A nanobody against a putative archaeal metalloprotease

A phenylalanine sits on one of the helices of this putative archaeal metalloprotease, with an alanine, a valine and several charged residues for neighbours. That helix, together with nearby strands and loops, forms the site discussed here.

Target sequence: MAGTQAKETGGEEGTLKITREAADFILTAAKNTYPAEFAGLLRKNAKGEVAEILVIPQTVYGEDFSSINFYNVPYTSRHSGSVHSHPTRNARPSRADLEFFRVTGKEHVISGYPYTPDAMRAYDSMGKPLLIKIV

Starting nanobody sequence: QVQLQESGGGLVQPGGSLRLSCAASGSTSNIIFMGWYRQVPGKERELVATILNNDYPNFADSARGRFTISRGNAKNTVYLQMNNLKPEDTAVYYCWSLSLRRGIEDTWGQGTQVTVSS

In silico complex, binder last:
């Protein structure tokens, strides 16, 4: 890591960096879940890039999300934000999406139909747009 | 649809304790978060505490260390235990849930008044 990343919550101010692998996972998960919405929690690697997605199960009840034990992970470092998909081309957050952002972290991704990199949008916890950079 | 029923609000002295309850009914199997917000008249609703489906709690700074959030025996009930209450905790407290079914949807209760009177 060259230089200092102190104070910034997503690397560069106003930019969410995401690895190619994590972006591809999001797009694939959104396509495979369509027309339902997929949702997950974001984790950053040591470089401050979103690199892991913890998928929130959308099963009626087959796999209980409670089987994933977050108890031993520090609250402040466990996840940096959220991701979910929209079944429409509109990747703007709804009011309920903003509440989801509020409880899941500081940086968020919405993947809009047709689930291409160009259709992904990033936001802060208040719904203000962030630049998104696939690295 | 999810319906939320709050109870447990009331009048309490500074330094006292109060426990709020919220029972969820309806389509509860898709709930991913439950929690509590509060609102003072003329101000925006603010987060107090949430609990994820796997019992992972999160707290606003104003609540951390004084409040706890837990699930009841029925799993569709959450409690907010509020200790060492201060006059600034006076507000309407709303139960809130967030569900993921076909999309992200939230539900709010009607609110319960908490008054901390010196």
């Amino acid at each position: 890591m060259a230089g200092t990343q102190a104070k910034e919550t997503g690397g560069e101010e106003g930019t969410l960096k995401i690895t190619r692998e994590a972006a591809d996972f999001i797009l694939t998960a959104a396509k495979n879940t369509y027309p339902a919405e997929f949702a997950g929690l974001l984790r950053k690697n040591a470089k401050g890039e979103v690199a892991e997605i913890l998928v929130i199960p959308q099963t009626v009840y087959g796999e209980d999300f409670s089987s994933i034990n977050f108890y031993n992970v520090p609250y402040t470092s466990r996840h940096s934000g959220s991701v979910h998909s929209h079944p429409t081309r509109n990747a703007r957050p709804s009011r309920a999406d903003l509440e989801f952002f509020r409880v899941t972290g500081k940086e968020h991704v919405i993947s809009g139909y047709p689930y291409t990199p160009d259709a992904m949008r990033a936001y802060d916890s208040m719904g203000k747009p962030l630049l998104i950079k696939i690295v | 649809q999810v319906q939320l029923q709050e109870s447990g609000g009331g009048l309490v002295q500074p330094g006292g304790s109060l426990r709020l309850s919220c029972a969820a009914s309806g389509s509860t199997s898709n709930i991913i978060f439950m929690g509590w917000y509060r609102q003072v008249p003329g101000k925006e609703r603010e987060l107090v505490a949430t609990i994820l489906n796997n019992d992972y709690p999160n707290f606003a700074d104003s609540a951390r260390g004084r409040f706890t959030i837990s699930r009841g025996n029925a799993k569709n009930t959450v409690y907010l235990q509020m200790n060492n209450l201060k006059p600034e905790d006076t507000a309407v407290y709303y139960c809130w849930s967030l569900s993921l079914r076909r999309g992200i949807e939230d539900t709010w209760g009607q609110g319960t008044q908490v008054t901390v009177s010196s």

All structures and binding outcomes here were computed, and none was measured in an experiment. Residues are numbered sequentially along each chain, without an antibody numbering scheme. Each trial applied its edits to the running best, at first the starting nanobody, which could not be placed confidently on the target.

Trial 1 made R101I, R102I and D106H in CDR3, and it scored below the starting design. The edits removed charges from the loop and made it more hydrophobic. Neither version had a reliable placement, so no contact explained the drop.

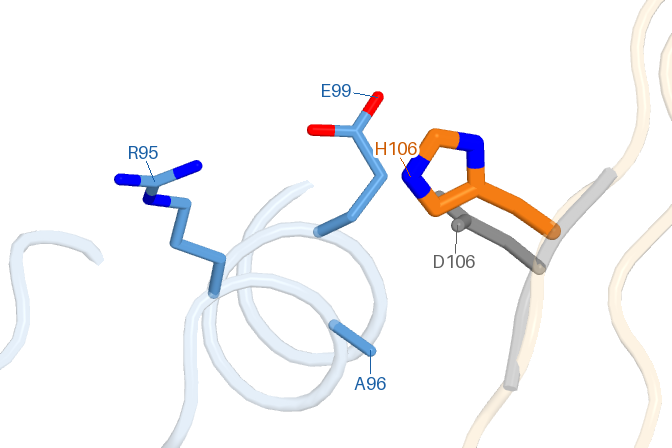
D106H with target Arg95, Ala96 and Glu99; in all close-ups the old side chain is gray, the new one orange and the target's residues blue. Each close-up shows one of several predicted models, with close polar atoms joined by dashes; the text follows the consensus of the predictions, so the two can differ.

Trial 2 combined L52I and P57D in CDR2 with L100Y in CDR3, which together were predicted to impair binding. They moved a side-chain branch, replaced a rigid proline with an acid and enlarged a leucine to an aromatic. The binding mode remained uncertain, and the cause could not be traced.

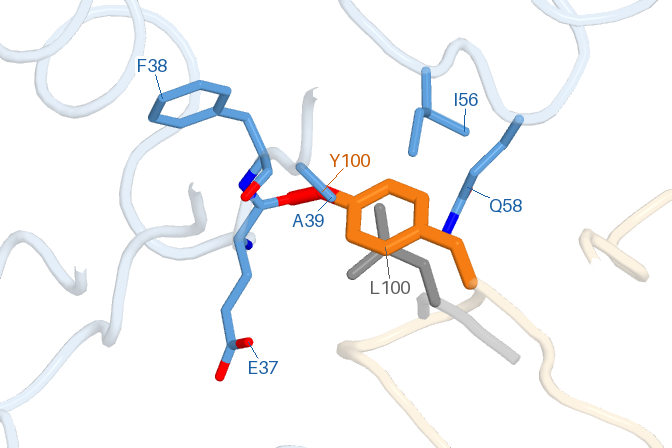
L100Y with target Glu37, Phe38, Ala39, Ile56 and Gln58.

In trial 3, W96N at the base of CDR3 was expected to reduce affinity. A large aromatic became a small polar amide, giving up hydrophobic surface, but there was no dependable model of the complex to show what that surface had touched.

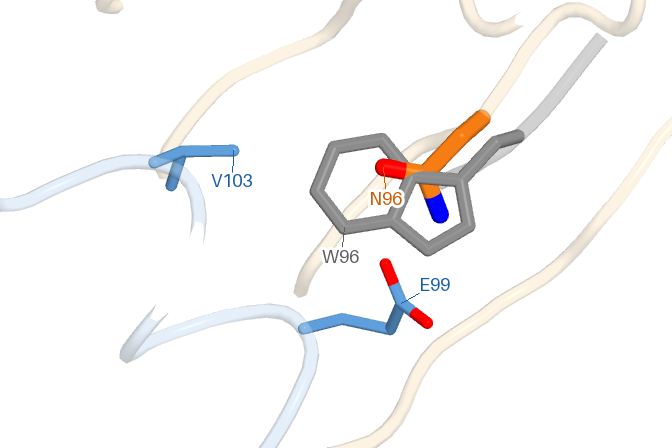
W96N with target Glu99 and Val103.

Trial 4 paired Y56E in CDR2 with I104V in CDR3 and was predicted to diminish binding. Both side chains became smaller, and one gained a negative charge. Again there were no trustworthy contacts to interpret, and the starting design remained the running best.

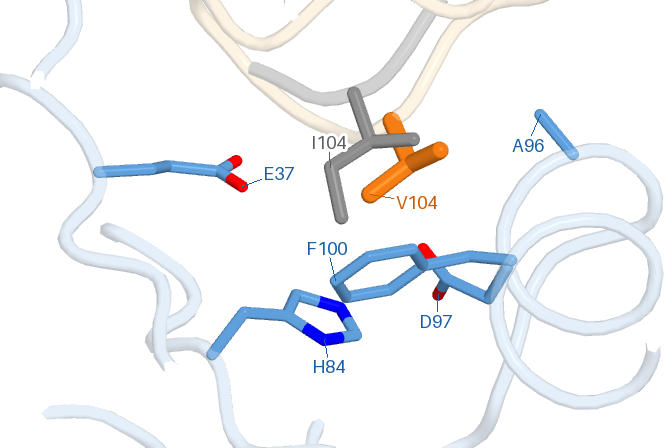
I104V with target Glu37, His84, Ala96, Asp97 and Phe100.

Trial 5 made the single CDR3 edit I104F, which was predicted to improve binding. With isoleucine the nanobody had no settled position, whereas the new Phe104 lay against target His84, Ala96, Asp97 and Phe100 in a confidently modelled complex. The broad, flat ring probably filled the space between the helix and the histidine's strand better than a branched aliphatic side chain could. I104F was carried forward in the new running best.

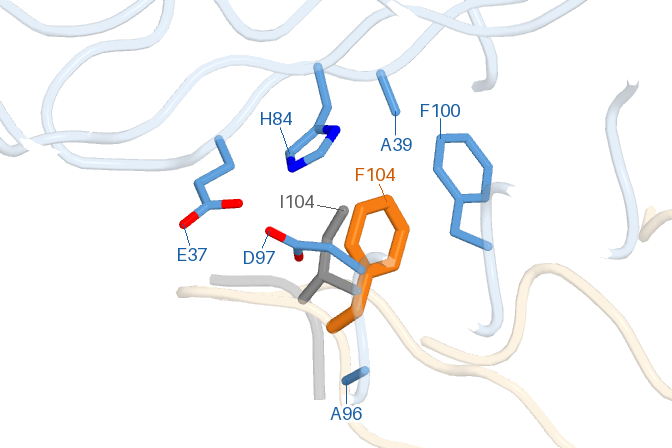
I104F with target Glu37, Ala39, His84, Ala96, Asp97 and Phe100.

In trial 6, F104N scored far below the running best. The ring's packing on target His84, Ala96, Asp97 and Phe100 was gone, and the complex as a whole became uncertain. Asparagine is short and polar, so the result supported the inference that this spot needs a sizeable nonpolar surface.

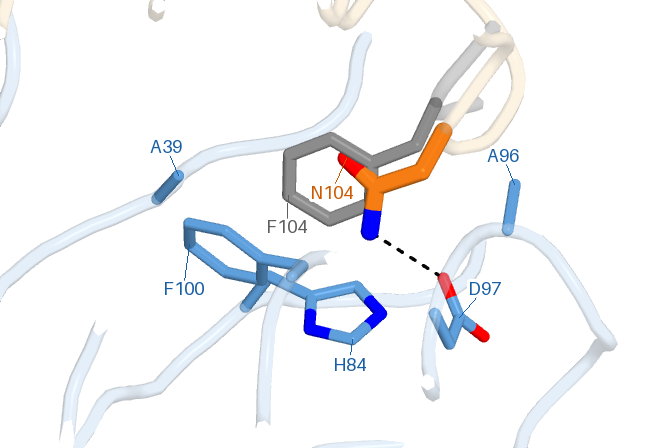
F104N with target Ala39, His84, Ala96, Asp97 and Phe100.

Trial 7 brought together I32Y in CDR1 and Y56V and N58D in CDR2, and was expected to reduce affinity. Binder Ile32 had rested on target Ile56 and Phe100, and binder Asn58 on target Tyr75 and Thr76. Binder Tyr56 had run along the target from Phe70 to Tyr75, hydrogen bonding to the backbone from Phe70 to Val73. Valine has neither that reach nor a hydroxyl, but any of the edits could have caused the loss of a reliable placement.

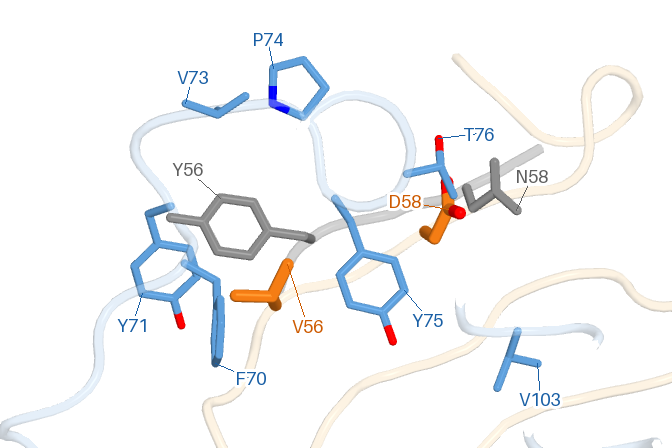
Y56V and N58D with target Phe70, Tyr71, Val73, Pro74, Tyr75, Thr76 and Val103.

Trial 8, with F33W in CDR1 and D55N in CDR2, was predicted to impair binding severely. Binder Phe33 had packed against target Tyr75, Phe100, Val103 and Thr104, while binder Asp55 had made no consistent contact. The edited nanobody could not be positioned with confidence. Crowding by the larger tryptophan was a plausible cause, although the two edits were not tested separately.

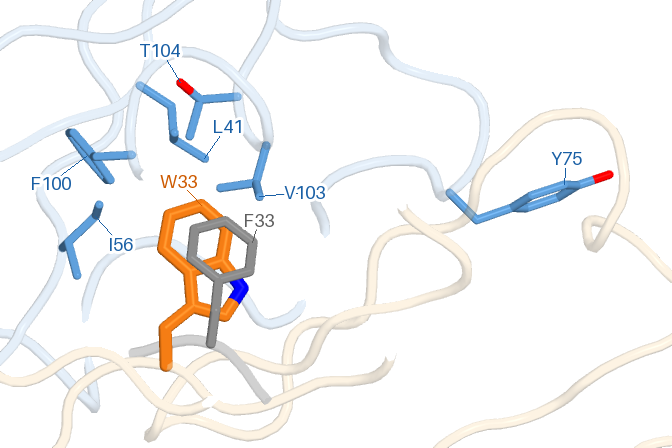
F33W with target Leu41, Ile56, Tyr75, Phe100, Val103 and Thr104.

Trial 9 tested D106N in CDR3 alone, and it scored below the running best. Binder Asp106 had sat close to target Glu99, so removing its charge might have relieved a repulsion, yet the binding mode became uncertain. That contact did not explain the result. The acid may have been useful because target Arg95 lies on the same helix.

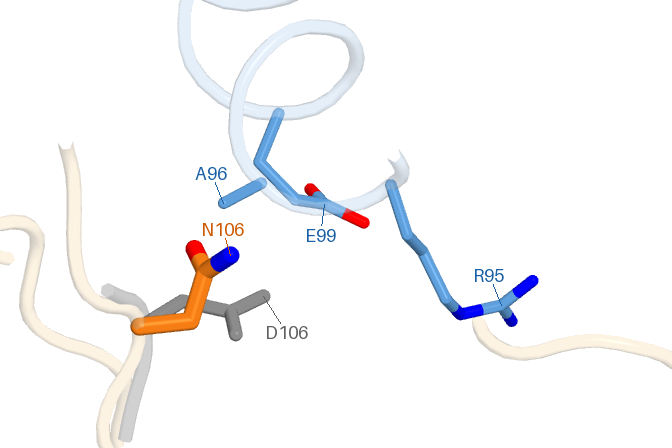
D106N with target Arg95, Ala96 and Glu99.

In trial 10, I32W in CDR1 was predicted to diminish binding sharply. The isoleucine had touched target Ile56 and Phe100, and with tryptophan no dependable complex emerged. Since both side chains are hydrophobic, size or shape was the likelier problem, with the indole perhaps too bulky to sit between those residues.

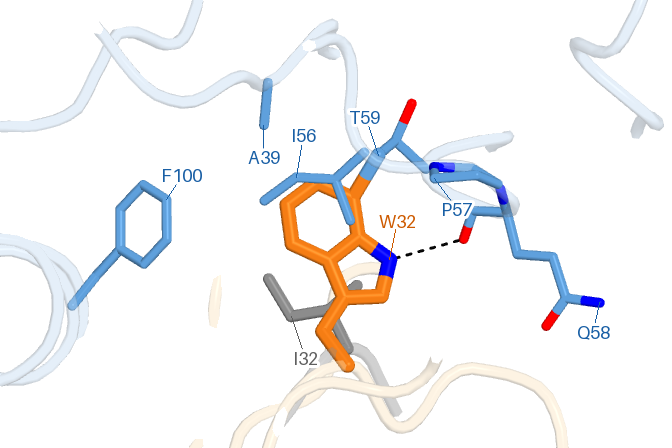
I32W with target Ala39, Ile56, Pro57, Gln58, Thr59 and Phe100.

Trial 11 combined I32Y, W96F and D106N, which were expected to reduce affinity greatly. Binder Ile32 had packed on target Ile56 and Phe100, binder Trp96 on target Val103, and binder Asp106 had been near target Glu99. No reliable placement survived. D106N had already scored lower alone, as had another aromatic at position 32, so little could be concluded about W96F itself.

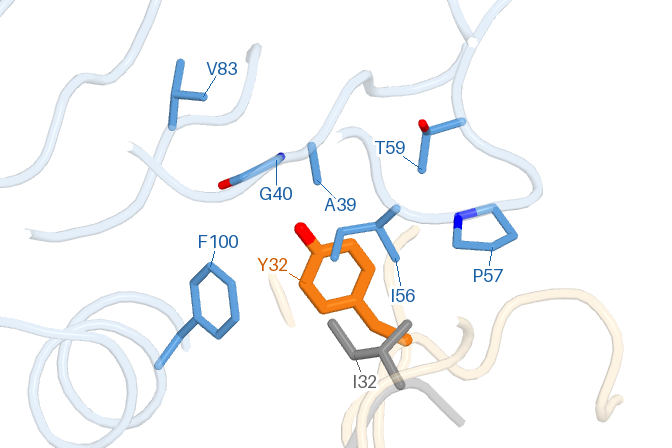
I32Y with target Ala39, Gly40, Ile56, Pro57, Thr59, Val83 and Phe100.

Trial 12 made F33I in CDR1 and N58L in CDR2, and the pair was predicted to boost binding strongly. Binder Ile33 kept the contact with target Phe100 but gave up Tyr75, Val103 and Thr104. Binder Leu58 only grazed target His79 and Val103, where the asparagine had lain on Tyr75 and Thr76.

The surrounding interface shifted too. Binder Tyr56 lost its packing on target Tyr71 and Pro74 and its hydrogen bond to the Val73 backbone, and reached Leu41. The binder's framework Leu47 met target Val103, and its Asn54 met target Pro57. A smaller side chain at 33 and a less polar one at 58 may have let the nanobody settle differently, though neither edit could be credited alone. Both were kept in the new running best.

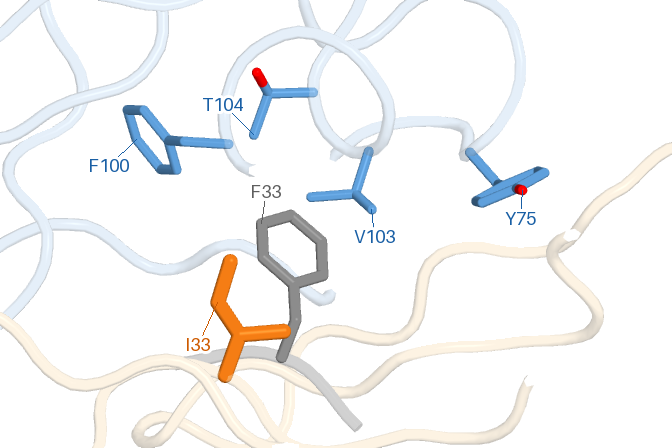
F33I with target Tyr75, Phe100, Val103 and Thr104.

Trial 13 introduced N30S in CDR1 with N54I and F59W in CDR2, and it scored above the running best. Binder residue 30 traded a glancing contact with target Thr59 for one with Gln58. Binder Trp59 brushed target Arg78, where phenylalanine had had no steady partner. Binder Ile54 packed on target Pro57 and Phe70, as asparagine had. A hydrophobic side chain probably suited those nonpolar rings better, but its share of the gain was not isolated. All three edits were carried forward.

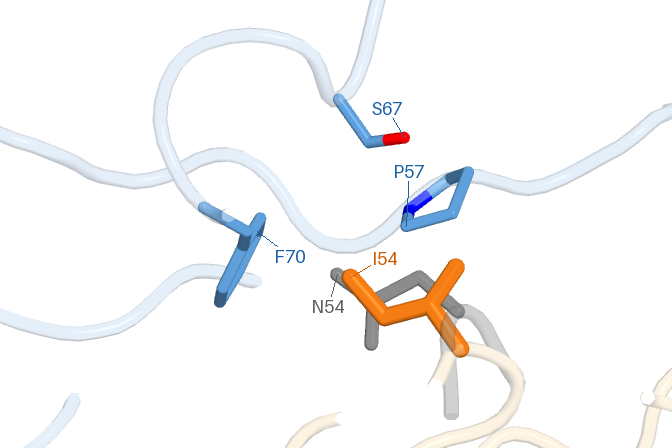
N54I with target Pro57, Ser67 and Phe70.

Trial 14 applied W96N to this running best and was predicted to impair binding heavily. Binder Trp96 had packed on target Val103, whereas the asparagine made no lasting contact. The edit probably uncovered part of the helix's hydrophobic face, and it may also have weakened support for CDR3. The direction agreed with trial 3.

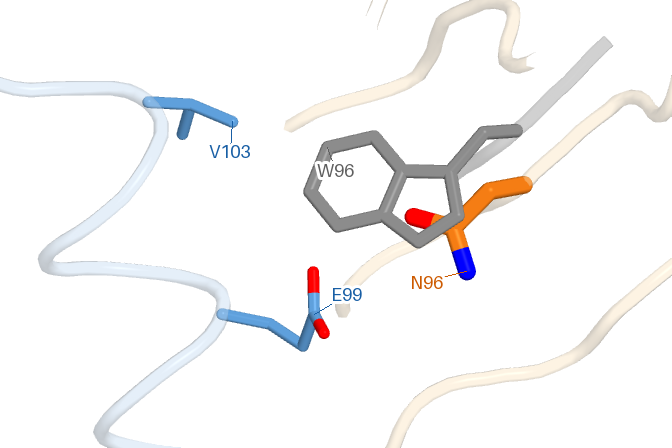
W96N with target Glu99 and Val103.

In trial 15, L58M in CDR2 and L98F in CDR3 scored far below the running best. Binder Met58 packed on target His79, just as Leu58 had by this stage. Binder Phe98 kept the leucine's contact with target Phe100 and added Ala96 and Glu99, while binder Ile32 lost a contact with target Gln58. The larger ring may have nudged the nanobody out of position, but a cost from the more flexible methionine could not be excluded.

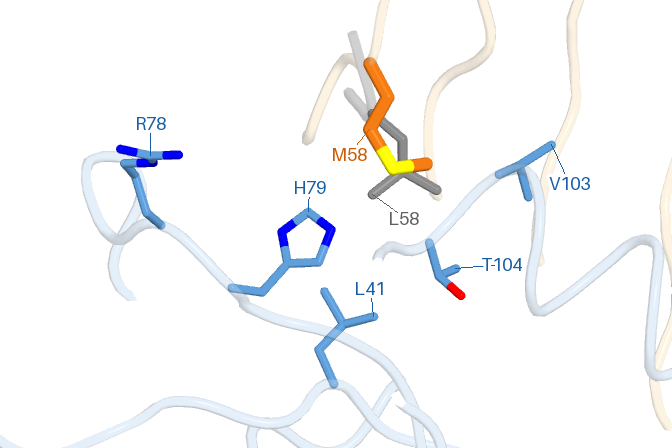
L58M with target Leu41, Arg78, His79, Val103 and Thr104.

Trial 16 made I32S, L58I and L98Y, together predicted to diminish binding greatly. Binder Ile32 had lain against target Ile56, Gln58 and Phe100, binder Leu58 against His79, and binder Leu98 against Phe100. Afterwards the complex could not be modelled confidently. Two nonpolar partners of target Phe100 had become hydroxyl-bearing residues, one smaller and one larger, which offered a possible explanation without singling out either.

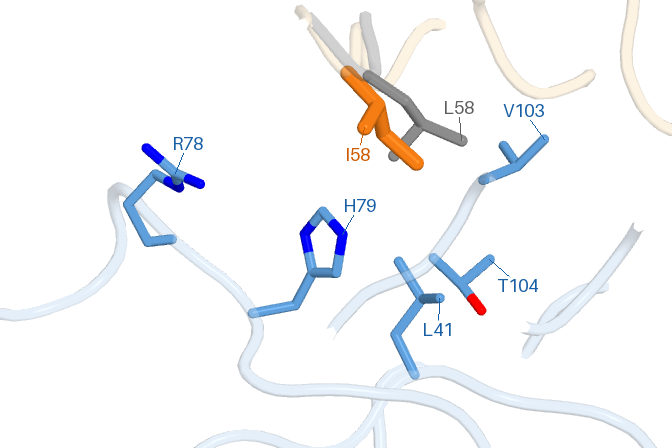
L58I with target Leu41, Arg78, His79, Val103 and Thr104.

Trial 17 paired L52I in CDR2 with F104Y in CDR3 and was expected to reduce affinity by a wide margin. Binder Leu52 had packed on target Ile56 and Phe70, and binder Phe104 on target His84, Ala96, Asp97 and Phe100. The binding mode again became uncertain. Tyrosine's hydroxyl may have lacked room or a partner, or isoleucine's branch may have fitted poorly. L52I had also been part of the lower-scoring trial 2.

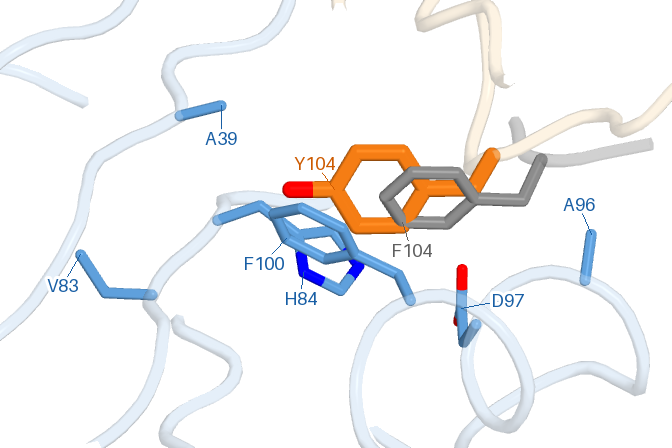
F104Y with target Ala39, Val83, His84, Ala96, Asp97 and Phe100.

The best design overall came from trial 13 and carried N30S, F33I, N54I, N58L, F59W and I104F. It scored far above the start, and its interface was predicted with confidence.

Final nanobody sequence: QVQLQESGGGLVQPGGSLRLSCAASGSTSSIIIMGWYRQVPGKERELVATILNIDYPLWADSARGRFTISRGNAKNTVYLQMNNLKPEDTAVYYCWSLSLRRGFEDTWGQGTQVTVSS

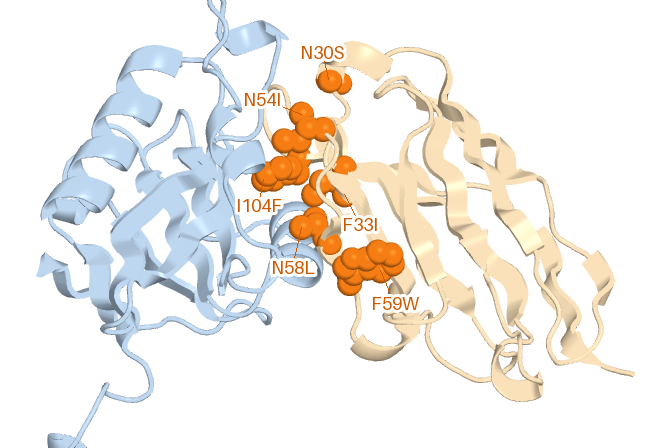
The whole final complex, with the target in pale blue, the binder in pale orange and the side chains that differ from the start as orange spheres.

The predictions favored a close-fitting hydrophobic cover over target Phe100, supplied by binder Ile32, Ile33, Leu98 and Phe104. The best-supported choices, each tested by single edits, were phenylalanine at binder position 104, isoleucine at 32, aspartate at 106 and tryptophan at 96, which joined framework Leu47 on target Val103. In the final model, binder Asp106 formed a salt bridge with target Arg95, which may have outweighed its closeness to Glu99.

With less direct evidence, the predictions favored aliphatic side chains in CDR2: Leu52 and Ile54 against the patch formed by target Ile56, Pro57 and Phe70, and Leu58 against target His79. Binder Tyr56 packed on target Leu41, Phe70 and His79 and hydrogen bonded to the histidine. Binder Leu100 covered target Glu37, Ala39 and Gln58. Other hydrogen bonds linked binder Asn53 to the backbone of target Pro57, and the backbone of binder Gly103 to target Glu37. A possible repulsion between binder Arg64 and target Arg78 went untested.

The predictions argued against a small polar residue at binder position 96 or 104, tryptophan at 32 and neutralizing the acid at 106. Larger aromatics at 33 and 98, and tyrosine at 32 or 104, appeared only in lower-scoring combinations and so remained suspect but unproven. Around target Phe100, the predictions favored nonpolar side chains matched to the available space over added bulk.